The surface this nanobody covered on its target, a cupin domain-containing protein from Bacteroidaceae, was a patch of beta strands carrying a mix of hydrophobic and polar side chains, together with the loops around it.

Target sequence: MEQKDHAYHKKNIKKLPIIITTHGIGEKRVLLNSQETSTPLTQIAVTRLKAGEAAEEHLHPTMEEFFLFQKGDASMTVGKEQITCSSGDFISIPANTLHSLKAITDIEIITIGCAIH

Starting binder: EVQLVESGGGVVQPGGSLRLSCAASGFTVSDYMMSWVRQAPGKGPEWVSWILSNGLYTFYADSVKGRFTISRDNSKNTLYLQMNSLRPEDTALYYCARDDVGIFGDPGYYSSQGTLVTVSS

Here is the predicted structure of the unmutated complex.
């Protein structure tokens, strides 16, 4: 599906609106939503959390998630395993996998969702 | 206010067909990934089909592939599930869901009611 006459999308994070996450914690800036792509990607976003903020344990039956940590340190629980995530770390979470995240410092993450079958 | 209202359930013999409808209000269905979820007696929820907001991808659980078809009508803001070749194991309460995309989000918003499908001789 074409959006206007452009063959590509360009966005600047500094110009994107801040969206509050589902639980009212943290800030998200959406780089790509599913309406802007013909792939099964659901979203690409930049997510920021302040030290001490946490995303409660949850899972997604319908998608995989990918996390590329840009800045800071966090503790992530994946299933029963607790791991430390730092700048440069990449974590992939399969569908139907419980996970949670707690920011140790202020953090910035590139988050990607992709629908599965 | 976000609402999802399912209809179209009923009692049908094995091999029969039903079409479920999910009328949405308070949001635009085509802006979200939408799902059909079922819960059989004594079991947990099972996502049986979902459709991406771009409308280009549809997905099915192995248990229903080839028999169920998800679709939507954006002019009516309505999601559908066509269920063919129904089996007794398809007996369940069926819900539609709006999947809230996000790193820390819930798997979806569900109505509290659902529509009951009973497949029996």
């Amino acid at each position: 599906m074409e959006q206007k006459d452009h063959a590509y999308h360009k966005k600047n994070i500094k110009k994107l609106p801040i969206i509050i996450t589902t639980h009212g914690i943290g800030e998200k800036r959406v780089l790509l939503n599913s309406q802007e792509t013909s792939t099964p990607l659901t979203q690409i976003a930049v997510t920021r959390l302040k030290a001490g903020e946490a995303a409660e344990e949850h899972l997604h039956p319908t998608m995989e998630e990918f996390f590329l940590f840009q800045k800071g340190d966090a503790s992530m629980t994946v299933g029963k395993e607790q791991i430390t995530c730092s700048s440069g770390d990449f974590i992939s979470i399969p569908a139907n996998t419980l996970h949670s995240l707690k920011a140790i410092t202020d953090i910035e993450i590139i988050t990607i969702g992709c629908a599965i079958h | 206010e976000v609402q999802l209202v399912e209809s179209g359930g009923g009692v049908v013999q094995p091999g029969g067909s039903l079409r479920l409808s999910c009328a949405a209000s308070g949001f635009t269905v085509s802006d979200y990934m939408m799902s059909w979820v079922r819960q059989a007696p004594g079991k947990g929820p099972e996502w049986v089909s979902w459709i991406l907001s771009n409308g280009l991808y549809t997905f099915y659980a192995d248990s229903v592939k080839g028999r169920f078809t998800i679709s939507r009508d954006n002019s009516k803001n309505t999601l559908y599930l066509q269920m063919n070749s129904l089996r007794p194991e398809d007996t369940a309460l069926y819900y539609c869901a709006r999947d809230d995309v996000g790193i820390f989000g819930d798997p979806g918003y569900y109505s509290s009611q659902g529509t009951l499908v009973t497949v029996s001789s």

Every structure described here, and every gain, loss or tie, was computed rather than measured. Numbering runs sequentially along each chain, with no antibody scheme. Substitutions were always in the binder, and "the parent" means the best design up to that point.

The first variant combined D31N and Y57P. Asp31 only grazed target Gln35, while Tyr57 lay against target Ser38, Thr39 and Pro40 and hydrogen-bonded to the Ser38 backbone. The sequence containing both was predicted to bind more loosely than the starting design and was dropped. Asn31 behaved like the aspartate, but Pro57 made no lasting contact. The likely cost was the missing ring, since proline cannot reach across a loop as tyrosine does.

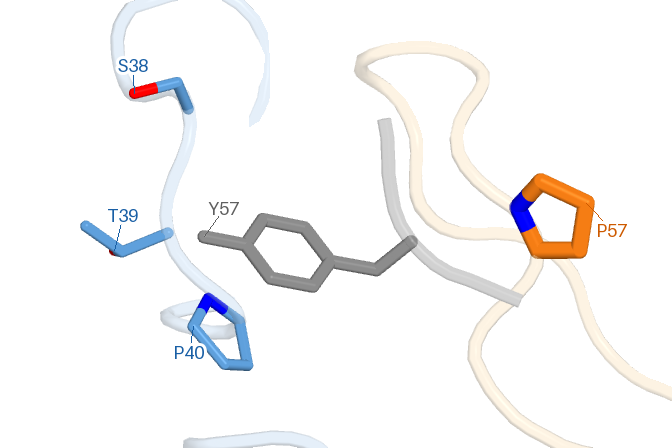
Y57P beside target Ser38, Thr39 and Pro40, with the old side chain gray, the new one orange and target residues blue. Here and below, any dashes link polar atoms that lie close in one sampled model; some don't hold up in repeat predictions, and the text doesn't count them.

Next came S35N with P107G. Ser35 brushed target Thr62, and Pro107 had no consistent partner. In the prediction this variant engaged the target far less strongly than the parent did. It could not be placed reliably, so contacts offered no explanation. A larger residue at 35 or a more flexible backbone at 107 may have disturbed the binder's own shape.

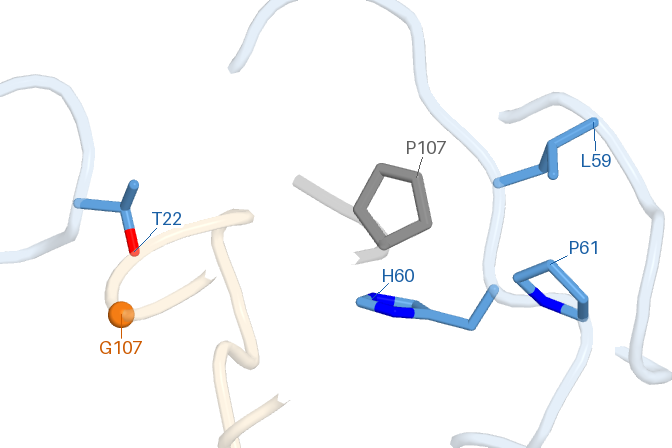
P107G, with the variant laid onto the parent's pose, near target Thr22, Leu59, His60 and Pro61.

V101G was paired with Y109E. Val101 rested on target Thr42, Gln43 and Met63, its backbone bonded to target Lys28, while Tyr109 made no regular contact. The calculation flagged a possible affinity gain, and this variant became the parent. The Gly101 backbone now bonded to target Thr42, and Glu109 just reached target Thr22. Binder Asp100 gained a salt bridge to target Lys28, and binder Phe104 met target Phe67. Glycine plausibly let the loop settle better, although the two substitutions were not separated.

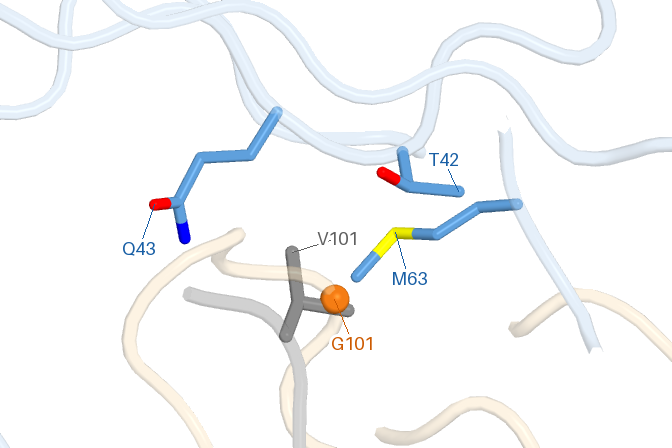
V101G with target Thr42, Gln43 and Met63.

L52F and E109T followed. Leu52 sat against target Pro40 and Ala115, and Glu109 skimmed target Thr22. Given these substitutions, the variant was expected to fall far short of the parent in binding. No trustworthy pose emerged. Phenylalanine may have been too bulky for the leucine's space, but that remained a guess, and the threonine could have contributed.

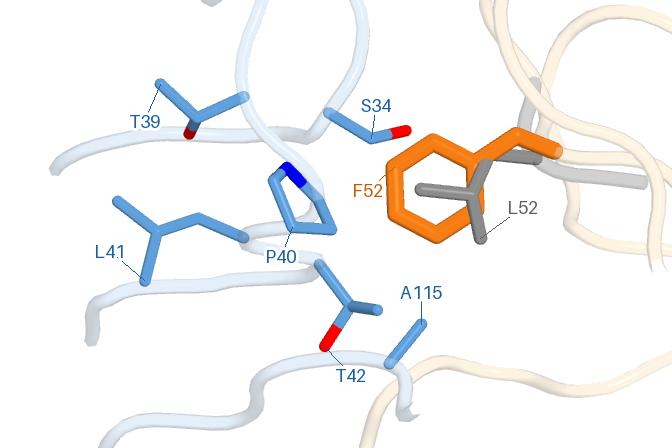
L52F among target Ser34, Pro40, Thr42 and Ala115.

Another variant carried D100R and I103E. Asp100 formed the salt bridge with target Lys28, while Ile103 touched target Glu65, Phe67 and Thr111 and bonded through its backbone to target His60. This sequence was predicted to bind much more loosely, and its position on the target was uncertain. Charge repulsion was a reasonable suspect: in the parent's pose, arginine would face a lysine, and glutamate would sit beside another glutamate and a hydrophobic ring.

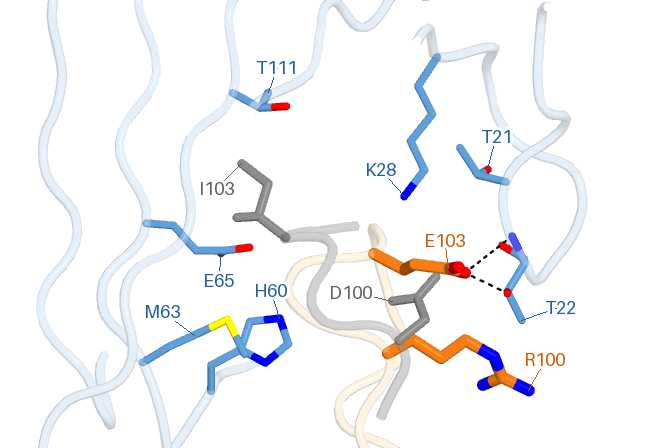
I103E and D100R with target Lys28, His60, Glu65 and Thr111.

I103L was then tried with D106R. Ile103 had the contacts just described, and Asp106 lightly touched target Thr22. The modelled variant engaged the target more strongly than the parent did and replaced it. Leu103 nestled against target Ala55 and Phe67, with a backbone bond to target His58, and Arg106 leaned on target His23. The salt bridge from binder Asp100 disappeared, so it was apparently dispensable. Leucine's different branching may have helped reseat the loop, but the arginine could equally have supplied the gain.

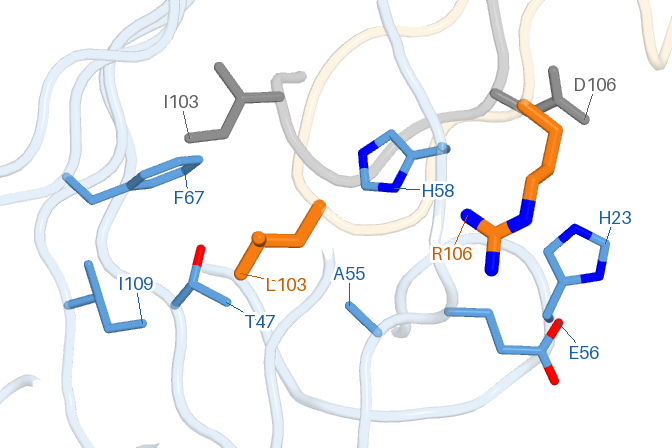
I103L and D106R, with the old binder laid onto the new pose, near target His23, Ala55, His58 and Phe67.

The next pair was S53R and R106F. Ser53 hydrogen-bonded to target Ser34 and, through its backbone, to target Gln35, while Arg106 lay on target His23. The prediction flagged a possible large loss of affinity. There was no dependable pose to explain it. Arginine may have crowded the target loop where serine had fitted, with the change at 106 also under suspicion.

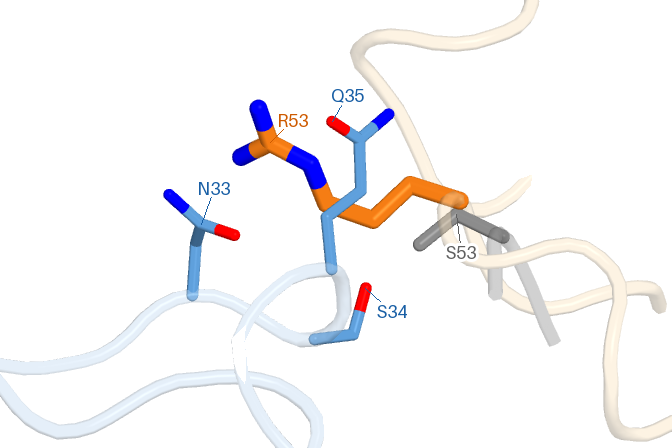
S53R beside target Asn33, Ser34 and Gln35.

S53N came with F104Y. Ser53 held those same bonds, and Phe104 occupied a largely hydrophobic patch of target Thr21, Ile25, Leu49 and Ala55. The variant was expected to fall well short of the parent in binding. Asn53 kept the bond to target Ser34 but not to Gln35. Tyr104 added target His23 and Thr47 while leaving Ile25, and binder Asp99 lost its hold on target Thr62. Fitting a hydroxyl into nonpolar surroundings may have cost more than the new contacts returned.

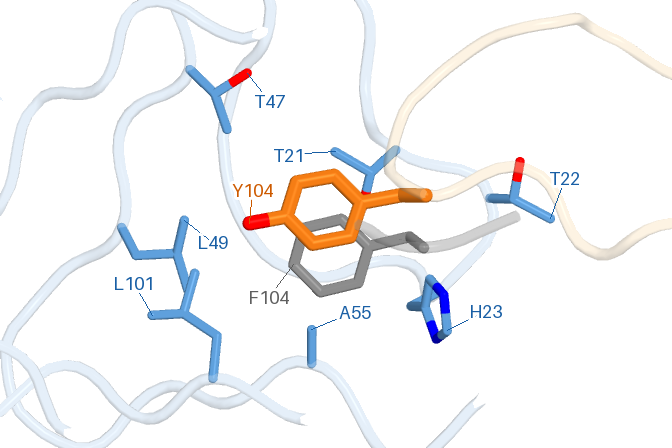
F104Y with target Thr21, His23, Thr47, Leu49 and Ala55.

S53G and D99E were tested together. Ser53 bonded to target Ser34 and Gln35, and Asp99 both touched and hydrogen-bonded to target Thr62. The sequence containing them was predicted to bind more tightly and became the parent. Gly53 kept only the backbone bond to Gln35, Glu99 rested on Thr62 without the hydrogen bond, and binder Met33 picked up target Met63. Binder Arg106 and Glu109 let go of target His23. The contacts did not readily explain the gain, though a less strained fit was possible.

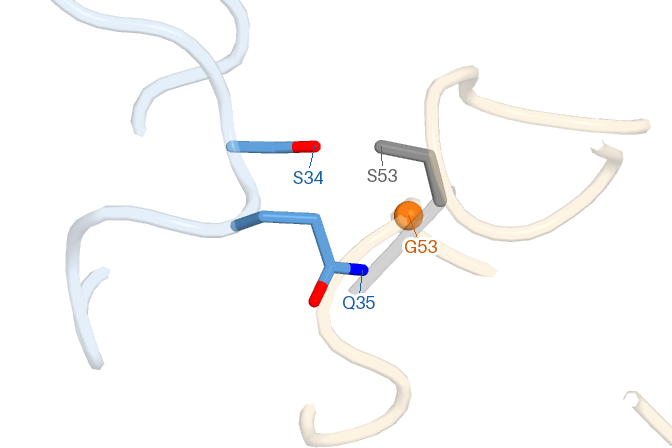
S53G beside target Ser34 and Gln35.

E99D and G101V restored two starting residues. Glu99 lay on target Thr62, and Gly101 made only glancing contact with target His60, Met63 and Glu65. As modelled, the variant engaged the target less strongly than the parent did. Val101 recovered its old contacts, but Asp99 hardly reached the target. Hydrogen bonds from binder Trp50 to target Ile116 and from binder Gly102 to target His58 were lost. This suggested that a side chain at 101 might gain packing at its neighbours' expense.

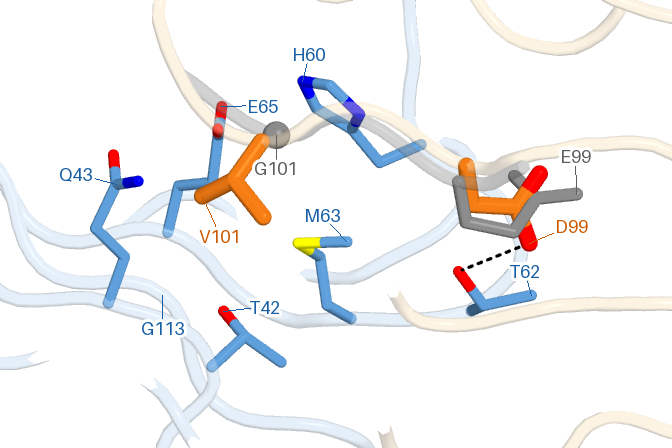
G101V and E99D with target Thr42, Gln43, Thr62 and Met63.

Then came S30Y and E109R. Ser30 bonded to target Gln35 through its backbone, and Glu109 grazed target Thr22. The calculation flagged a possible neutral effect on affinity, and the parent stayed. Tyr30 kept the backbone bond, which needs no particular side chain, and Arg109 settled on Thr22. Tolerance of a charge reversal suggested that the charge at 109 mattered little.

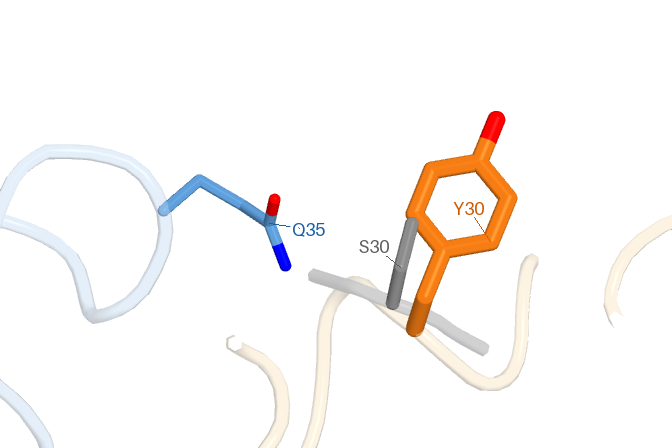
S30Y next to target Gln35.

D31E was combined with Y57F. Asp31 brushed target Ser34 and Gln35, while Tyr57 covered target Ser38 through Pro40 and bonded to the Ser38 backbone. The variant was expected to roughly equal the parent in binding and was not kept. Glu31 stayed marginal, and Phe57 retained the packing without the hydrogen bond. Set beside the proline result, this implied that the ring mattered more than its hydroxyl.

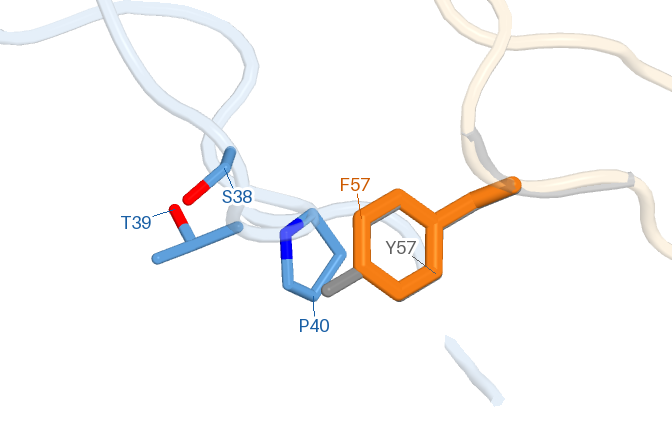
Y57F against target Ser38, Thr39 and Pro40.

S30G and L103I came next. Ser30 had its backbone bond to target Gln35, and Leu103 touched target Ala55, Phe67 and Leu101, with a backbone bond to target His58. This sequence was predicted to bind about as tightly as the parent, which was retained. Gly30 still bonded to Gln35, and Ile103 kept the hydrophobic contacts and added target Ile109, though without the His58 bond. Either branched side chain seemed acceptable, a reason not to credit the earlier gain to leucine alone.

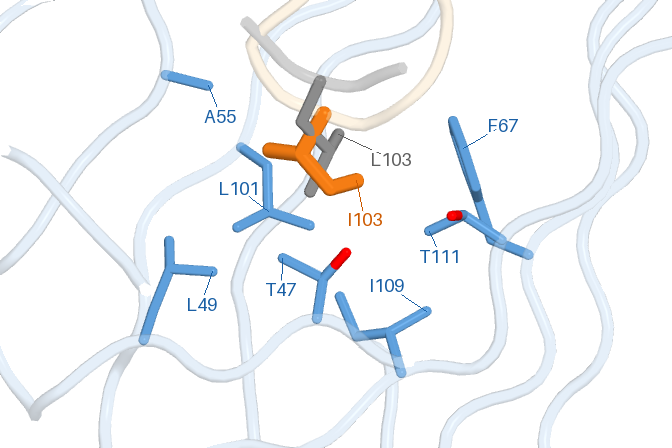
L103I among target Ala55, Phe67, Leu101 and Ile109.

F59M and F104A replaced two aromatic residues. Phe59 lay along target Ala115, Ile116 and His117, and Phe104 contacted target Thr21, Ile25, Leu49 and Ala55. The variant was computed to engage the target less strongly than the parent did. Of those partners, Met59 kept only His117 and Ala104 only Thr21. Reduced hydrophobic burial was the likely cause, with each position's share unknown.

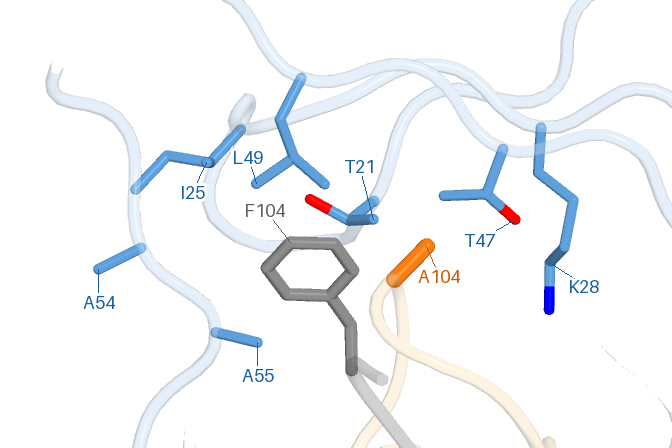
F104A with target Thr21, Ile25, Leu49 and Ala55.

S30D was paired with G102Y. Both old residues bonded through their backbones, Ser30 to target Gln35 and Gly102 to target His58, His60 and Glu65. The computed flag was a possible large drop in affinity. Those bonds survived, and Tyr102 added contacts with target Thr42, Gln43 and Gly113. However, binder Asn54 and Leu103 lost bonds to target Ser34 and His58 respectively, and binder Glu99 came off target Thr62. The bulky ring probably displaced other parts of the interface, although the new charge at 30 could not be excluded.

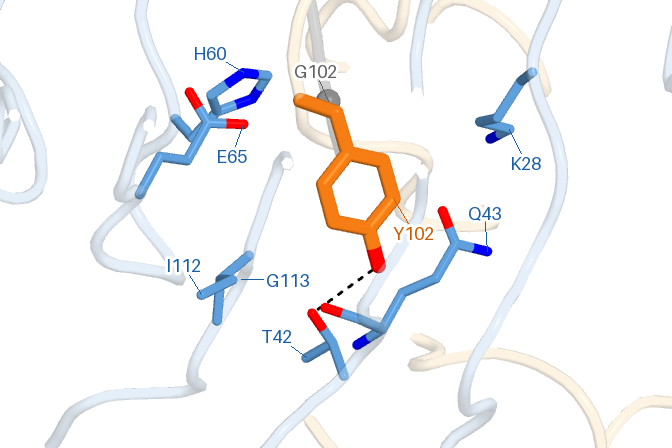
G102Y among target Thr42, Gln43, His60, Glu65 and Gly113.

G53Q and F104E followed. Gly53 had a backbone bond to target Gln35, and Phe104 filled its hydrophobic patch. Given this pair, the variant was expected to fall short of the parent in binding. Gln53 traded its bond for contact with target Ser34 and a bond to the target Thr42 backbone. Glu104 formed a salt bridge with target Lys28 but abandoned target Ile25, Leu49 and Ala55. The new polar contacts apparently did not repay the lost packing.

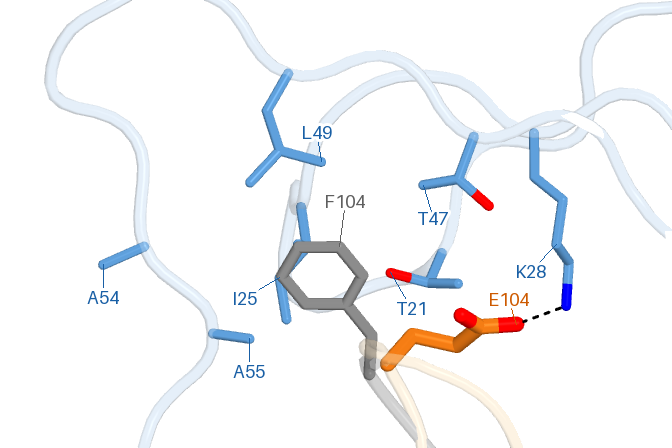
F104E with target Thr21, Ile25, Lys28 and Leu49.

E99T was tried with G101R. Glu99 rested on target Thr62, and Gly101 skimmed target His60, Met63 and Glu65. The sequence was predicted to bind far more loosely. Thr99 scarcely met the target, and Arg101 took up the contacts valine had once made. Binder Gly102 lost its bonds to target His58 and His60, and binder Leu103 left target Ala55. As with valine, filling position 101 seemed to push the adjacent backbone out of place.

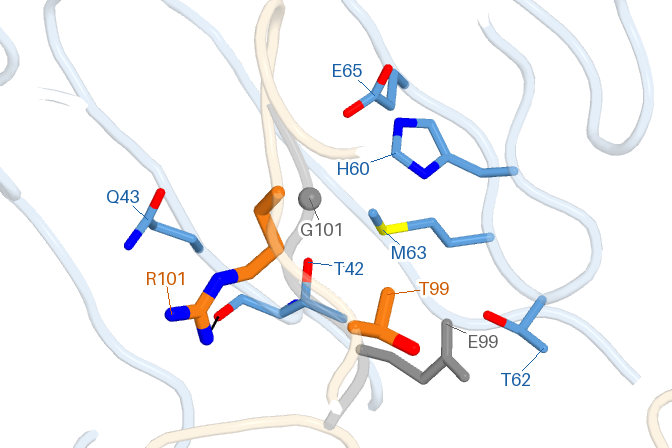
G101R and E99T with target Thr42, Gln43, His60, Thr62 and Met63.

W50F was combined with F104M. Trp50 lay on target Thr62 and bonded to the target Ile116 backbone, while Phe104 touched target Thr21, Ile25, Leu49 and Ala55. In the prediction, the variant engaged the target less strongly than the parent did. Phe50 contacted target Thr62, Ala115 and Ile116 but lacked the indole NH needed for the hydrogen bond, and Met104 no longer reached Leu49. Either loss could have accounted for the result.

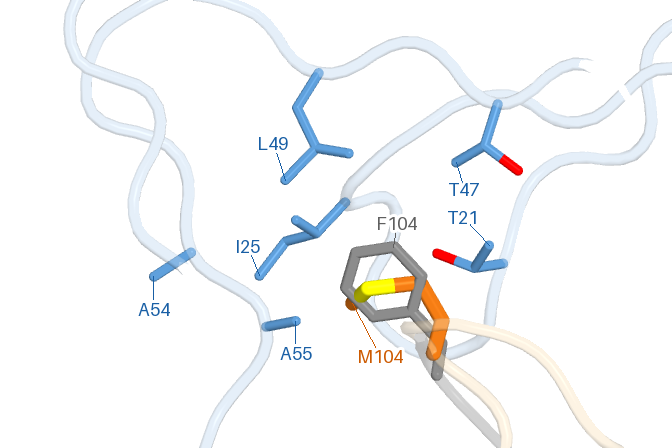
F104M with target Thr21, Ile25, Leu49 and Ala55.

The best design overall was the one reached with S53G and D99E, which also carried V101G, I103L, D106R and Y109E. It was predicted to bind far better than the starting nanobody, with moderate confidence in the modelled interface.

Final binder: EVQLVESGGGVVQPGGSLRLSCAASGFTVSDYMMSWVRQAPGKGPEWVSWILGNGLYTFYADSVKGRFTISRDNSKNTLYLQMNSLRPEDTALYYCAREDGGLFGRPGEYSSQGTLVTVSS

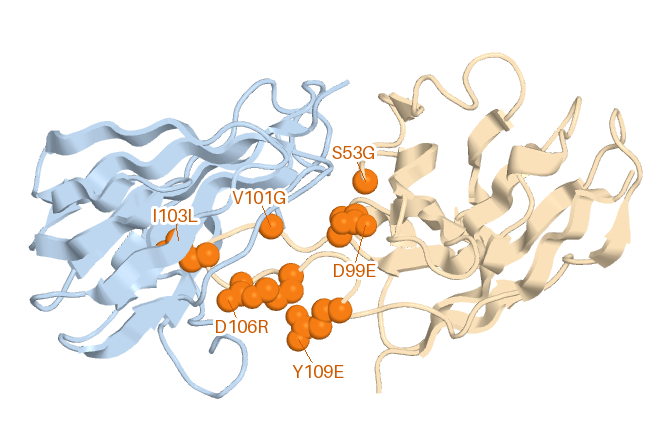
The whole final complex, with the target pale blue, the binder pale orange and side chains that differ from the start as orange spheres.

For this target, the predictions favored a binder loop with glycines at 101 and 102, the latter offering its backbone to target His58, His60 and Glu65. After them came leucine or isoleucine at 103, against target Ala55 and Phe67, and phenylalanine at 104, on target Thr21, Ile25, Leu49 and Ala55. Elsewhere they favored an aromatic ring at 57 over target Ser38 through Pro40, binder Trp50 and Phe59 near target Ile116, leucine at 52, a very small residue at 53, and glutamate at 99 beside target Thr62. Binder Trp47 and Asn54 also made contacts but were never varied, while 30, 31 and 109 appeared more permissive.

Since substitutions came in pairs, these preferences remained inferences. The predictions argued against added bulk at 52, 53, 101 or 102, charge at 103 or 104, and proline at 57. Every variant that gave up binder Phe104 fared worse, even when its replacement gained a hydrogen bond or a salt bridge.